Sixteen Residues of Grease and Polarity: A Minibinder on an ABM Domain

The target is an ABM domain-containing protein from Silvanigrellaceae, and the binder is a minibinder of 64 residues. Structures and outcomes alike are computed here, not measured, so every verdict below is a prediction and real binding remains unknown.

Target sequence: MTNNTVLSDIYNVAKPGKEILAVFAKVKVIPGNEQFFKEEMAKIVPLTLNEEGAYCYILHESLDDKSEFTLYEQWESEEHLQAHLSSAHMNQFFHAVKDIMQTGFPEIKTYKNII

Starting binder sequence: MKEEVEEIIEELKEKAGSGEYLLLSPFLRQLAEEDDEESRRKVKKIKKYVKENNFKEVFKELLS

Modelled complex:
């Protein structure tokens, strides 16, 4: 199996028809902290993509509000997502960003794929 | 304290959205393995916040 001769292969996505746990995680930062948040995210993205069961982990910046970010994620299972959320790198990340999130809490919504 | 935390996690599972449950429950289980005075105070506050459906304050307390 050949992996990763193109940049699009760095962020694996599930094949059509595979059942996955999809996640949309939204964070709104206090204005002025956008670069810091992106830098902290950049530290955890490669670590997250090396985790068992991680298929997709892509940070998006809102076109309407530069302080708003959404992660789109795909995980093999709830157990894999929970292992991720309780990992050392995620613990460090949450501690680093807790005071710059407007609500102090990421908004996490989980979905199953249906098509 | 483990037994009390599992009761909190069960209430969290019933009340919270799936994302909140998946985020908070592993931290709660980690807290339950710490059996010092500070951890007991956190569990008492978290129990109250879960009863109030205040999951943002649960997260804040777990990270304090």
């Amino acid at each position: 199996m050949t992996n990763n001769t193109v940049l699009s292969d760095i962020y694996n996505v599930a094949k059509p028809g595979k059942e996955i746990l999809a996640v949309f995680a939204k964070v709104k930062v206090i204005p002025g902290n956008e670069q810091f948040f992106k830098e902290e995210m950049a530290k955890i993205v490669p670590l997250t993509l090396n985790e068992e069961g991680a298929y997709c982990y892509i940070l998006h910046e809102s076109l309407d509000d530069k302080s708003e970010f959404t992660l789109y994620e795909q995980w093999e299972s709830e157990e894999h997502l929970q292992a991720h959320l309780s990992s050392a790198h995620m613990n460090q990340f949450f501690h680093a960003v807790k005071d710059i999130m407007q609500t102090g809490f990421p908004e996490i919504k989980t979905y199953k794929n249906i098509i | 304290m483990k037994e009390e935390v599992e009761e909190i996690i069960e209430e969290l599972k019933e009340k919270a959205g799936s994302g909140e449950y998946l985020l908070l429950s592993p931290f709660l289980r980690q807290l339950a393995e710490e059996d010092d005075e500070e951890s007991r105070r956190k569990v008492k506050k978290i129990k109250k916040y879960v009863k109030e459906n205040n999951f943002k304050e649960v997260f804040k307390e777990l990270l304090s």

The site poses a mixed chemical problem. Its center is greasy: the target's Leu81, Leu85, Phe94, Phe105, Pro106 and Ile108 offer carbon-rich surface that is costly to leave exposed to water. Around them sit polar groups, among them the target's Glu78, Gln82, Ser86, His95, Lys98 and Thr110. A binder must cover the grease with nonpolar side chains and still satisfy the polar rim. The starting binder does this with two helices. From helix 2, its Leu22, Leu23, Leu24 and Phe27 supply nonpolar surface, while Ser18 and Ser25 hydrogen-bond to the target's Thr110 and Gln82. From helix 4, its Phe59 and Leu63 cover Phe94 and its neighbors. This binder is the first current lead. Each mutant is compared with the lead of the moment, and takes its place only if predicted to be better.

Problem: Position 60 lies on the binder's helix 4. What does K60R do to the binder's predicted affinity for the target?

Solution: Nothing meaningful; predicted affinity holds steady, and the lead keeps Lys60. Neither the old lysine nor the new arginine makes a steady contact with the target. The replacement also preserves the positive charge, so a flat result is what one would expect.

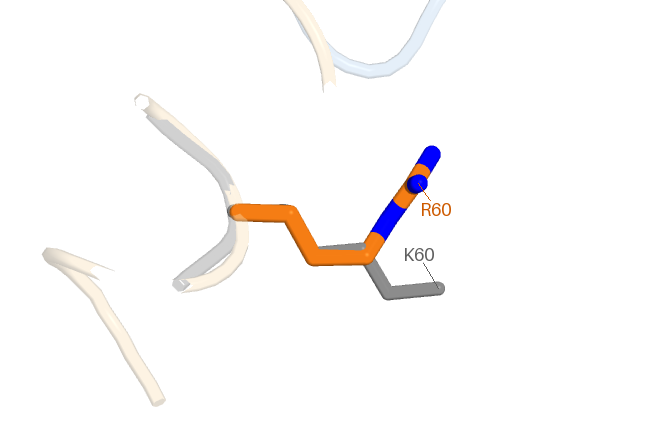
K60R in close-up, with the old side chain gray and the new one orange; target residues are blue in these views, but none is close enough to be drawn here. Only one of the repeated predictions is pictured each time, with dashes for its possible hydrogen bonds; only those that persist from model to model count as bonds in the text.

Problem: Two phenylalanines on the binder's helix 4 are replaced together, F55L and F59L. Which direction does predicted binding move?

Solution: Downward, and the lead stays as it is. Phe59 rests against the target's Phe94, Phe105 and Pro106, whereas Leu59 keeps only Phe105. Position 55 has a marginal contact with Phe105 before and after. The lost contacts therefore point to position 59, probably because leucine offers less surface than an aromatic ring, but the paired mutant cannot prove which replacement is responsible.

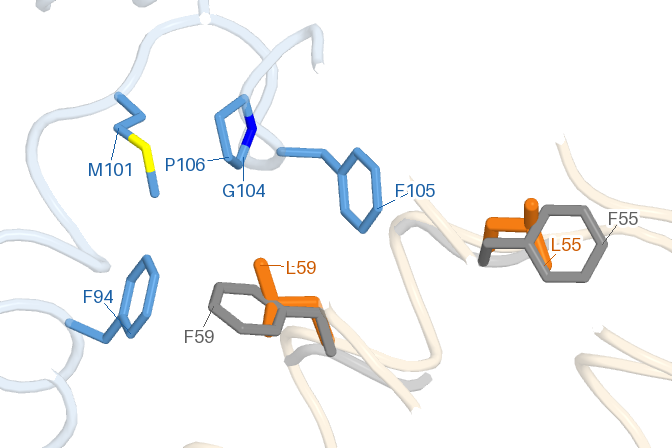
F55L and F59L in close-up, with the target's Phe94, Met101, Gly104, Phe105 and Pro106.

Problem: Gly19 sits on the binder's helix 2. Where does the G19L mutant stand relative to the current lead in predicted binding?

Solution: Far behind it, so Gly19 stays. The glycine lightly touches the target's Ile108 and Thr110. With leucine there, the model no longer offers a trustworthy placement of the binder, so new contacts cannot be read. A likely reason is size: glycine has no side chain beyond a hydrogen, and leucine needs room that this close approach may not have.

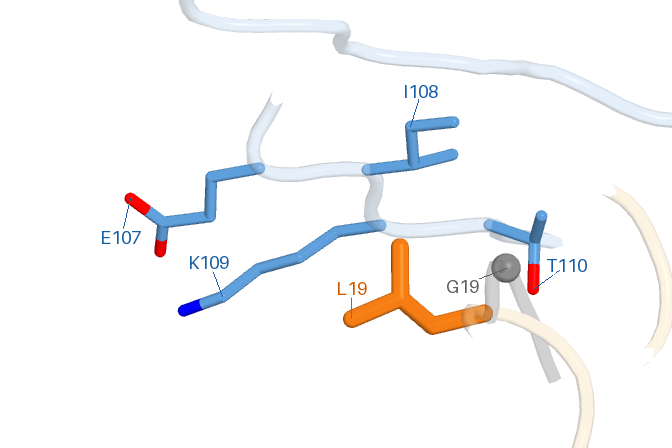
G19L in close-up, with the target's Glu107, Ile108, Lys109 and Thr110.

Problem: Imagine a version of this binder that differs from the current lead only by F27L, on helix 2. How does its predicted affinity compare?

Solution: It is higher, and Leu27 is carried forward in the new lead. Phe27 packs against the target's Phe94; Leu27 gives that up and sits against Ser86 instead. Nearby, the binder's Gln30 gains a hydrogen bond to the backbone of Ser86 and packs against the same residue. Perhaps the smaller leucine leaves room for this polar contact, which would repay the lost aromatic one.

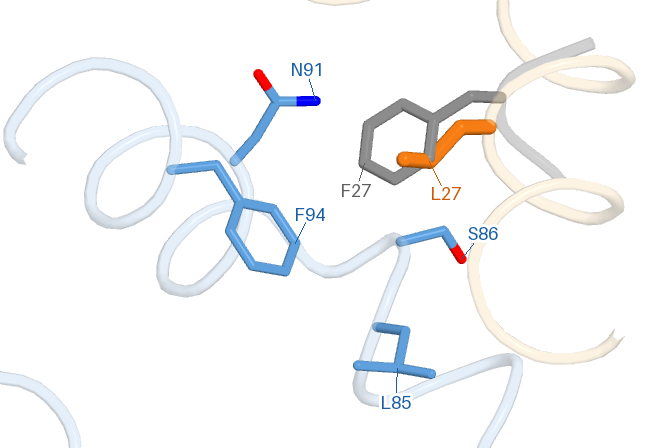
F27L in close-up, with the target's Leu85, Ser86, Asn91 and Phe94.

Problem: Ser25 is on the binder's helix 2. Sort S25D into one of three bins: predicted stronger binder, weaker binder, or no change.

Solution: Weaker binder, and the lead keeps Ser25. The contacts do not explain this, since both serine and aspartate hydrogen-bond to the target's Gln82. One possible cost is charge: aspartate brings a negative charge that neutral Gln82 cannot balance, while serine makes its bond without one.

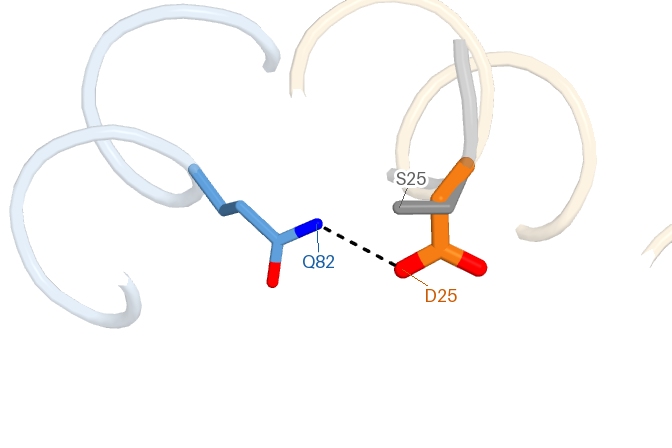
S25D in close-up, with the target's Gln82.

Problem: Two replacements are now made together on the lead that carries Leu27: P26A on helix 2 and K56V on helix 4. What do they do to the binder's predicted affinity?

Solution: They raise it, and both Ala26 and Val56 join Leu27 in the new lead. The contacts move in both directions. Pro26 packs on the target's Gln82 and Ser86, and Ala26 keeps only Gln82. Lys56 packs on Thr103 and Phe105, while Val56 has only slight contact with Thr103, Gly104 and Phe105. The binder's Leu22 gains a hydrogen bond from its backbone to Gln82 but loses its packing on Leu81, and Leu27 no longer packs on Ser86. The new hydrogen bond may help, but the contacts do not fully account for the gain, and the pair does not show which replacement earns it.

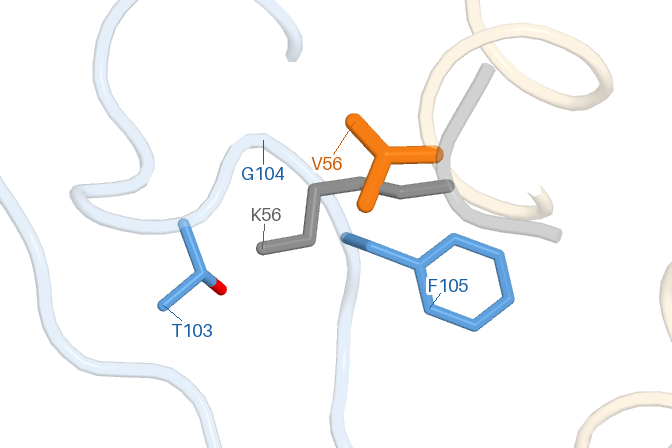
K56V in close-up, with the target's Thr103, Gly104 and Phe105.

Problem: Leu22, on helix 2, is exchanged for its isomer. Which direction does predicted binding move with L22I?

Solution: Downward; Leu22 stays. Leucine packs on the target's Glu78 and Gln82, and its backbone hydrogen-bonds to Gln82. Isoleucine still packs on Glu78 and picks up Leu81, but both interactions with Gln82 disappear. The two side chains are equally greasy and equal in atom count, so the likely difference is shape: isoleucine branches closer to the backbone and seems to fit less well here.

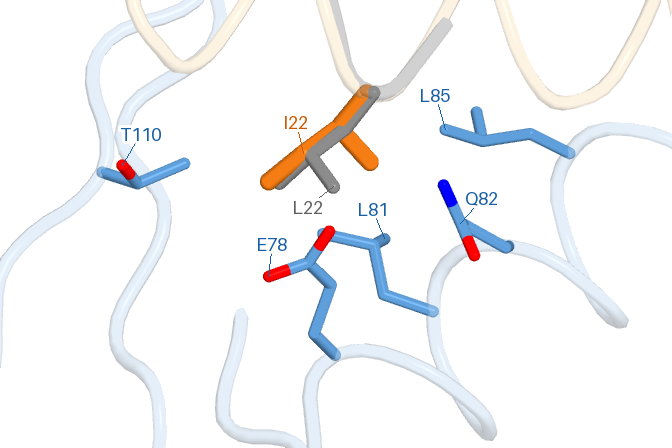
L22I in close-up, with the target's Glu78, Leu81, Gln82, Leu85 and Thr110.

Problem: Arg29 is on the binder's helix 2. Where does the R29K mutant stand relative to the current lead in predicted binding?

Solution: Level with it, so Arg29 remains. Arginine and lysine each have only a fleeting contact with the target's Gln82, and both are positively charged. The binder's Gln30 loses its packing on Ser86, yet the prediction hardly registers it. A conservative swap at the edge of the interface plausibly changes little.

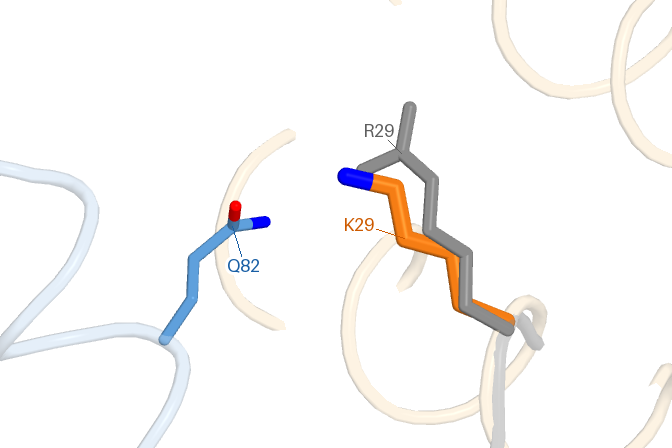
R29K in close-up, with the target's Gln82.

Problem: K60R returns, this time on the lead that carries Ala26, Leu27 and Val56. Imagine a binder that differs from that lead only by this replacement. How does its predicted affinity compare?

Solution: It is roughly unchanged, and Lys60 stays. Here the lysine makes no steady contact, but the arginine forms a salt bridge with the target's Asp99. The opposite charges suit each other, yet the gain does not show in the ranking. A likely reason is that pulling two charged groups away from water costs about as much as their pairing returns.

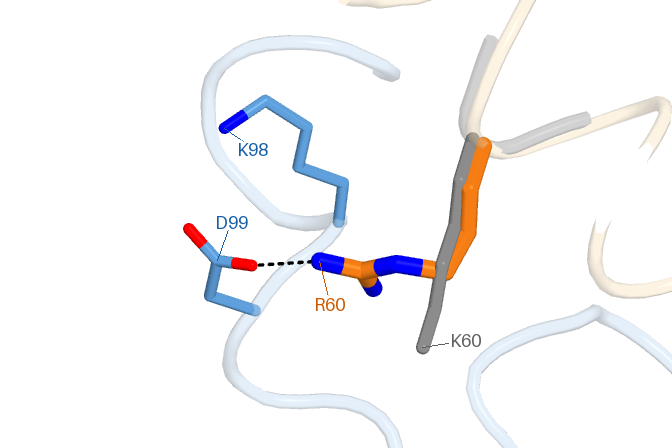
K60R on the later lead in close-up, with the target's Lys98 and Asp99.

Problem: Tyr21 is on the binder's helix 2. Into which bin does Y21R fall: predicted stronger binder, weaker binder, or no change?

Solution: Weaker binder; the lead keeps Tyr21. Tyrosine only grazes the target's Gln82, while arginine forms a salt bridge with Glu78. The binder's Ala26 also shifts its packing from Gln82 to Leu85. On paper these contacts look no poorer, so they do not explain the drop. They do show that an added salt bridge is no guarantee of a better prediction.

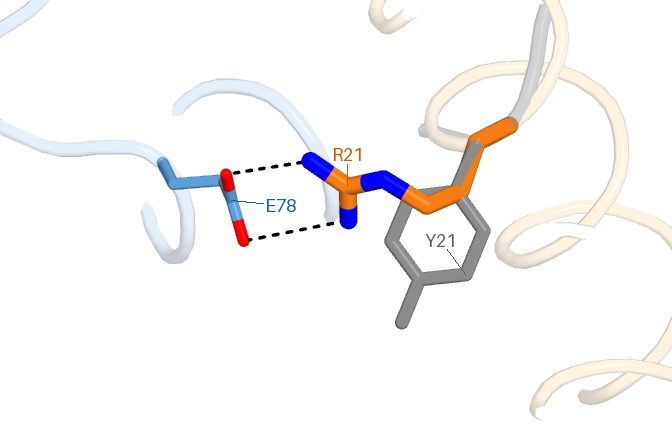
Y21R in close-up, with the target's Glu78.

Problem: Leu24, on helix 2, is replaced by a larger aromatic residue. What does L24F do to the binder's predicted affinity?

Solution: Nothing meaningful, so Leu24 stays. Both leucine and phenylalanine pack on the target's Phe105. Around them the contacts trade places: the binder's Phe55 begins to pack on Phe105 while its Leu23 stops doing so. Since both side chains are nonpolar, either can plausibly cover this greasy surface, and the exchange among neighbors seems to come out even.

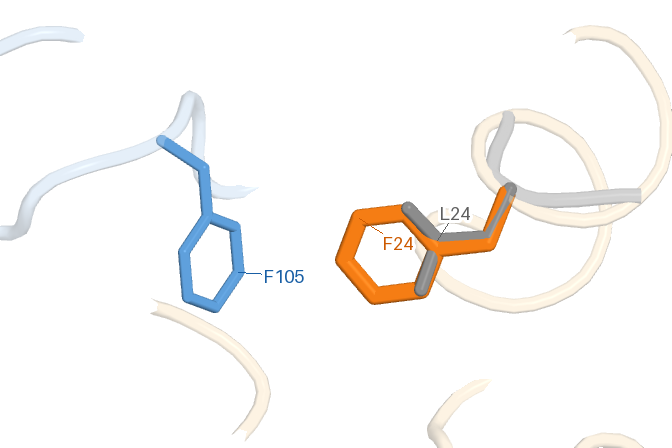
L24F in close-up, with the target's Phe105.

Problem: Two helix 2 residues grow at once, L23W and A26Y. Which direction does predicted binding move?

Solution: Sharply downward, and neither replacement is kept. In the lead, Leu23 packs on the target's Leu85, Phe94, Phe105 and Ile108, and Ala26 packs on Gln82. The double mutant has no reliably modelled pose, so its contacts cannot be compared. Too much bulk in a closely packed region is the likely trouble, but the pair leaves open which side chain causes it.

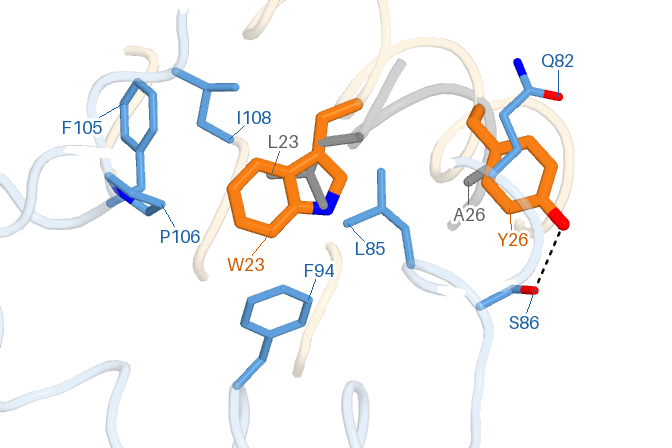
L23W and A26Y in close-up, with the target's Gln82, Leu85, Ser86, Phe94, Phe105, Pro106 and Ile108.

Problem: L22I is tried again, now together with L27M, both on helix 2. Where does this mutant stand relative to the current lead in predicted binding?

Solution: Behind it; Leu22 and Leu27 stay. Ile22 again loses the packing and the backbone hydrogen bond to the target's Gln82, keeping Glu78 and gaining Leu81. Leu27 has slight contact with Leu85 and Ser86, and Met27 touches only Leu85, also slightly. The binder's Phe59 gains packing on Gly104, which does not rescue the mutant. Because L22I alone is also predicted to be worse, it may account for the loss, and the effect of L27M by itself stays unknown.

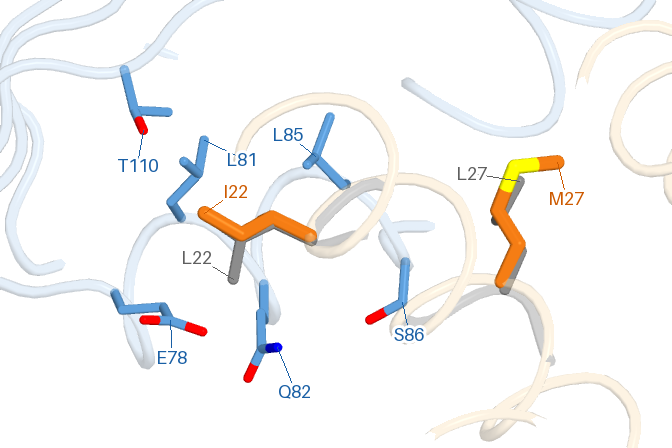
L22I and L27M in close-up, with the target's Glu78, Leu81, Gln82, Leu85, Ser86 and Thr110.

Problem: Gly17 lies in the loop before helix 2. Imagine a binder that differs from the current lead only by G17N. How does its predicted affinity compare?

Solution: It is comparable, and Gly17 remains. Glycine has no steady contact with the target, and asparagine adds only a light touch on Ile108 and Lys109. Such marginal contact probably contributes too little to matter.

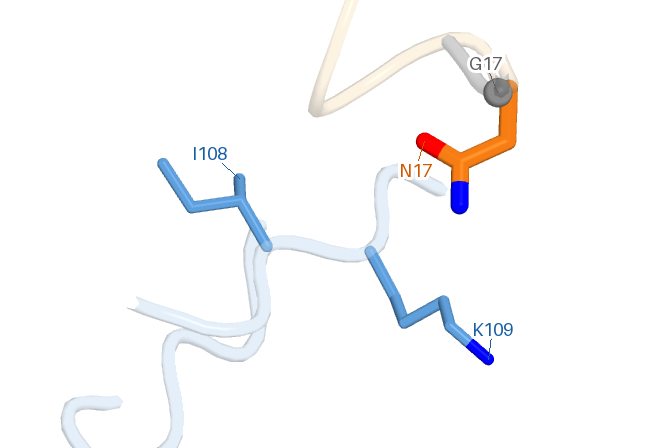
G17N in close-up, with the target's Ile108 and Lys109.

Problem: Position 56, on helix 4, is valine in the current lead. Sort V56E: predicted stronger binder, weaker binder, or no change?

Solution: No change, so Val56 stays. Valine has slight contact with the target's Thr103, Gly104 and Phe105, while glutamate packs on Phe105. Glutamate's longer chain can reach the ring, but its charge gains no partner there, which may be why the added packing brings no predicted benefit.

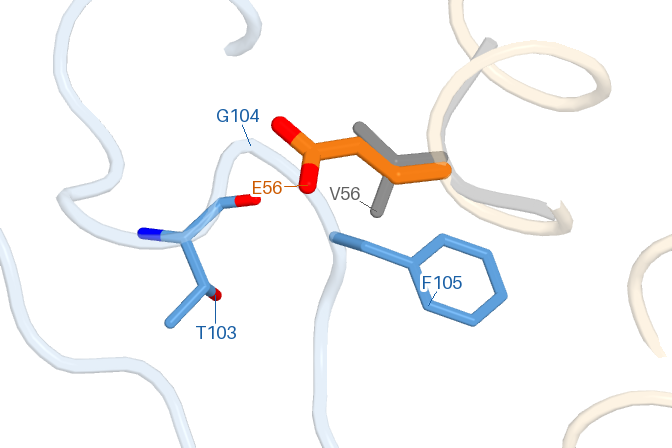
V56E in close-up, with the target's Thr103, Gly104 and Phe105.

Problem: One replacement is made on each binding helix, L23D on helix 2 and L63F on helix 4. What do they do together to the binder's predicted affinity?

Solution: They lower it severely, and the lead is unchanged. Leu23 packs on the target's Leu85, Phe94, Phe105 and Ile108. Leu63 packs on Phe94, His95 and Lys98, with a backbone hydrogen bond to His95. The model cannot place the double mutant with confidence, so the new contacts are unreadable. Putting a charged aspartate against so much grease is a likely cause, though L63F is not tested separately and may share the blame.

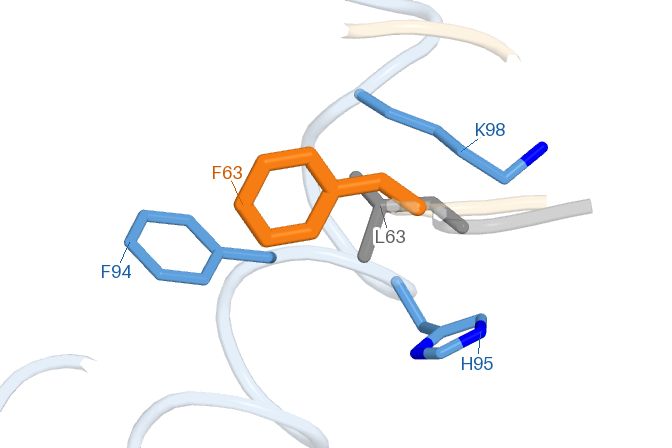
L63F in close-up, with the variant laid onto the earlier design's pose beside the target's Phe94, His95 and Lys98.

The overall best design is therefore the lead carrying P26A, F27L and K56V. It is predicted to be far better than the starting binder, with a confidently modelled interface.

Final binder sequence: MKEEVEEIIEELKEKAGSGEYLLLSALLRQLAEEDDEESRRKVKKIKKYVKENNFVEVFKELLS

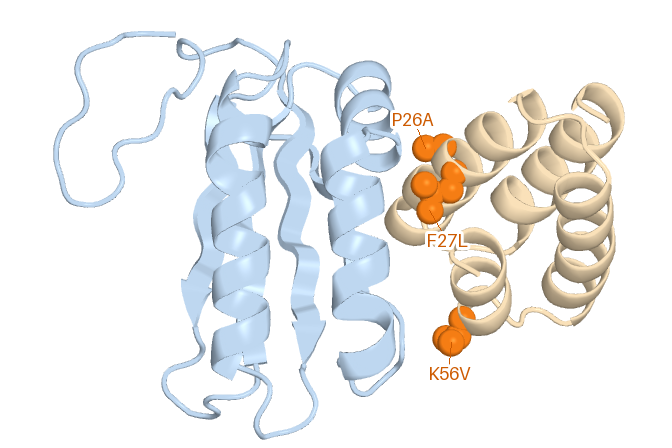
The whole final complex, with the target pale blue, the binder pale orange, and the side chains that differ from the start shown as orange spheres.

What does this target want from a binder? The predictions favor a greasy core held by the binder's Leu23, Leu24, Phe59 and Leu63, set against the target's Leu85, Phe94, Phe105, Pro106 and Ile108. Position 24 accepts leucine or phenylalanine. Position 59 appears to want the broad aromatic ring, and position 23 a nonpolar side chain of moderate size, although the evidence at both comes from paired replacements. Leu63 is best left alone, since its only test is also paired.

Along the polar edge, the predictions favor leucine over isoleucine at position 22, next to Gln82, and uncharged serine over aspartate at position 25. Leucine at 27 is preferred to phenylalanine, with Gln30 close by to bond with Ser86. Alanine at 26 belongs to the best design, but its own share of the gain is unproven. Position 56 is tolerant: valine and glutamate come out level, and valine's advantage over lysine is seen only alongside P26A.

What to avoid is bulk at Gly19 and, more tentatively, large aromatic residues at 23 and 26 or a charge at 23. Nor should new salt bridges be counted on: the one to Asp99 leaves the prediction flat, and the one to Glu78 accompanies a weaker one.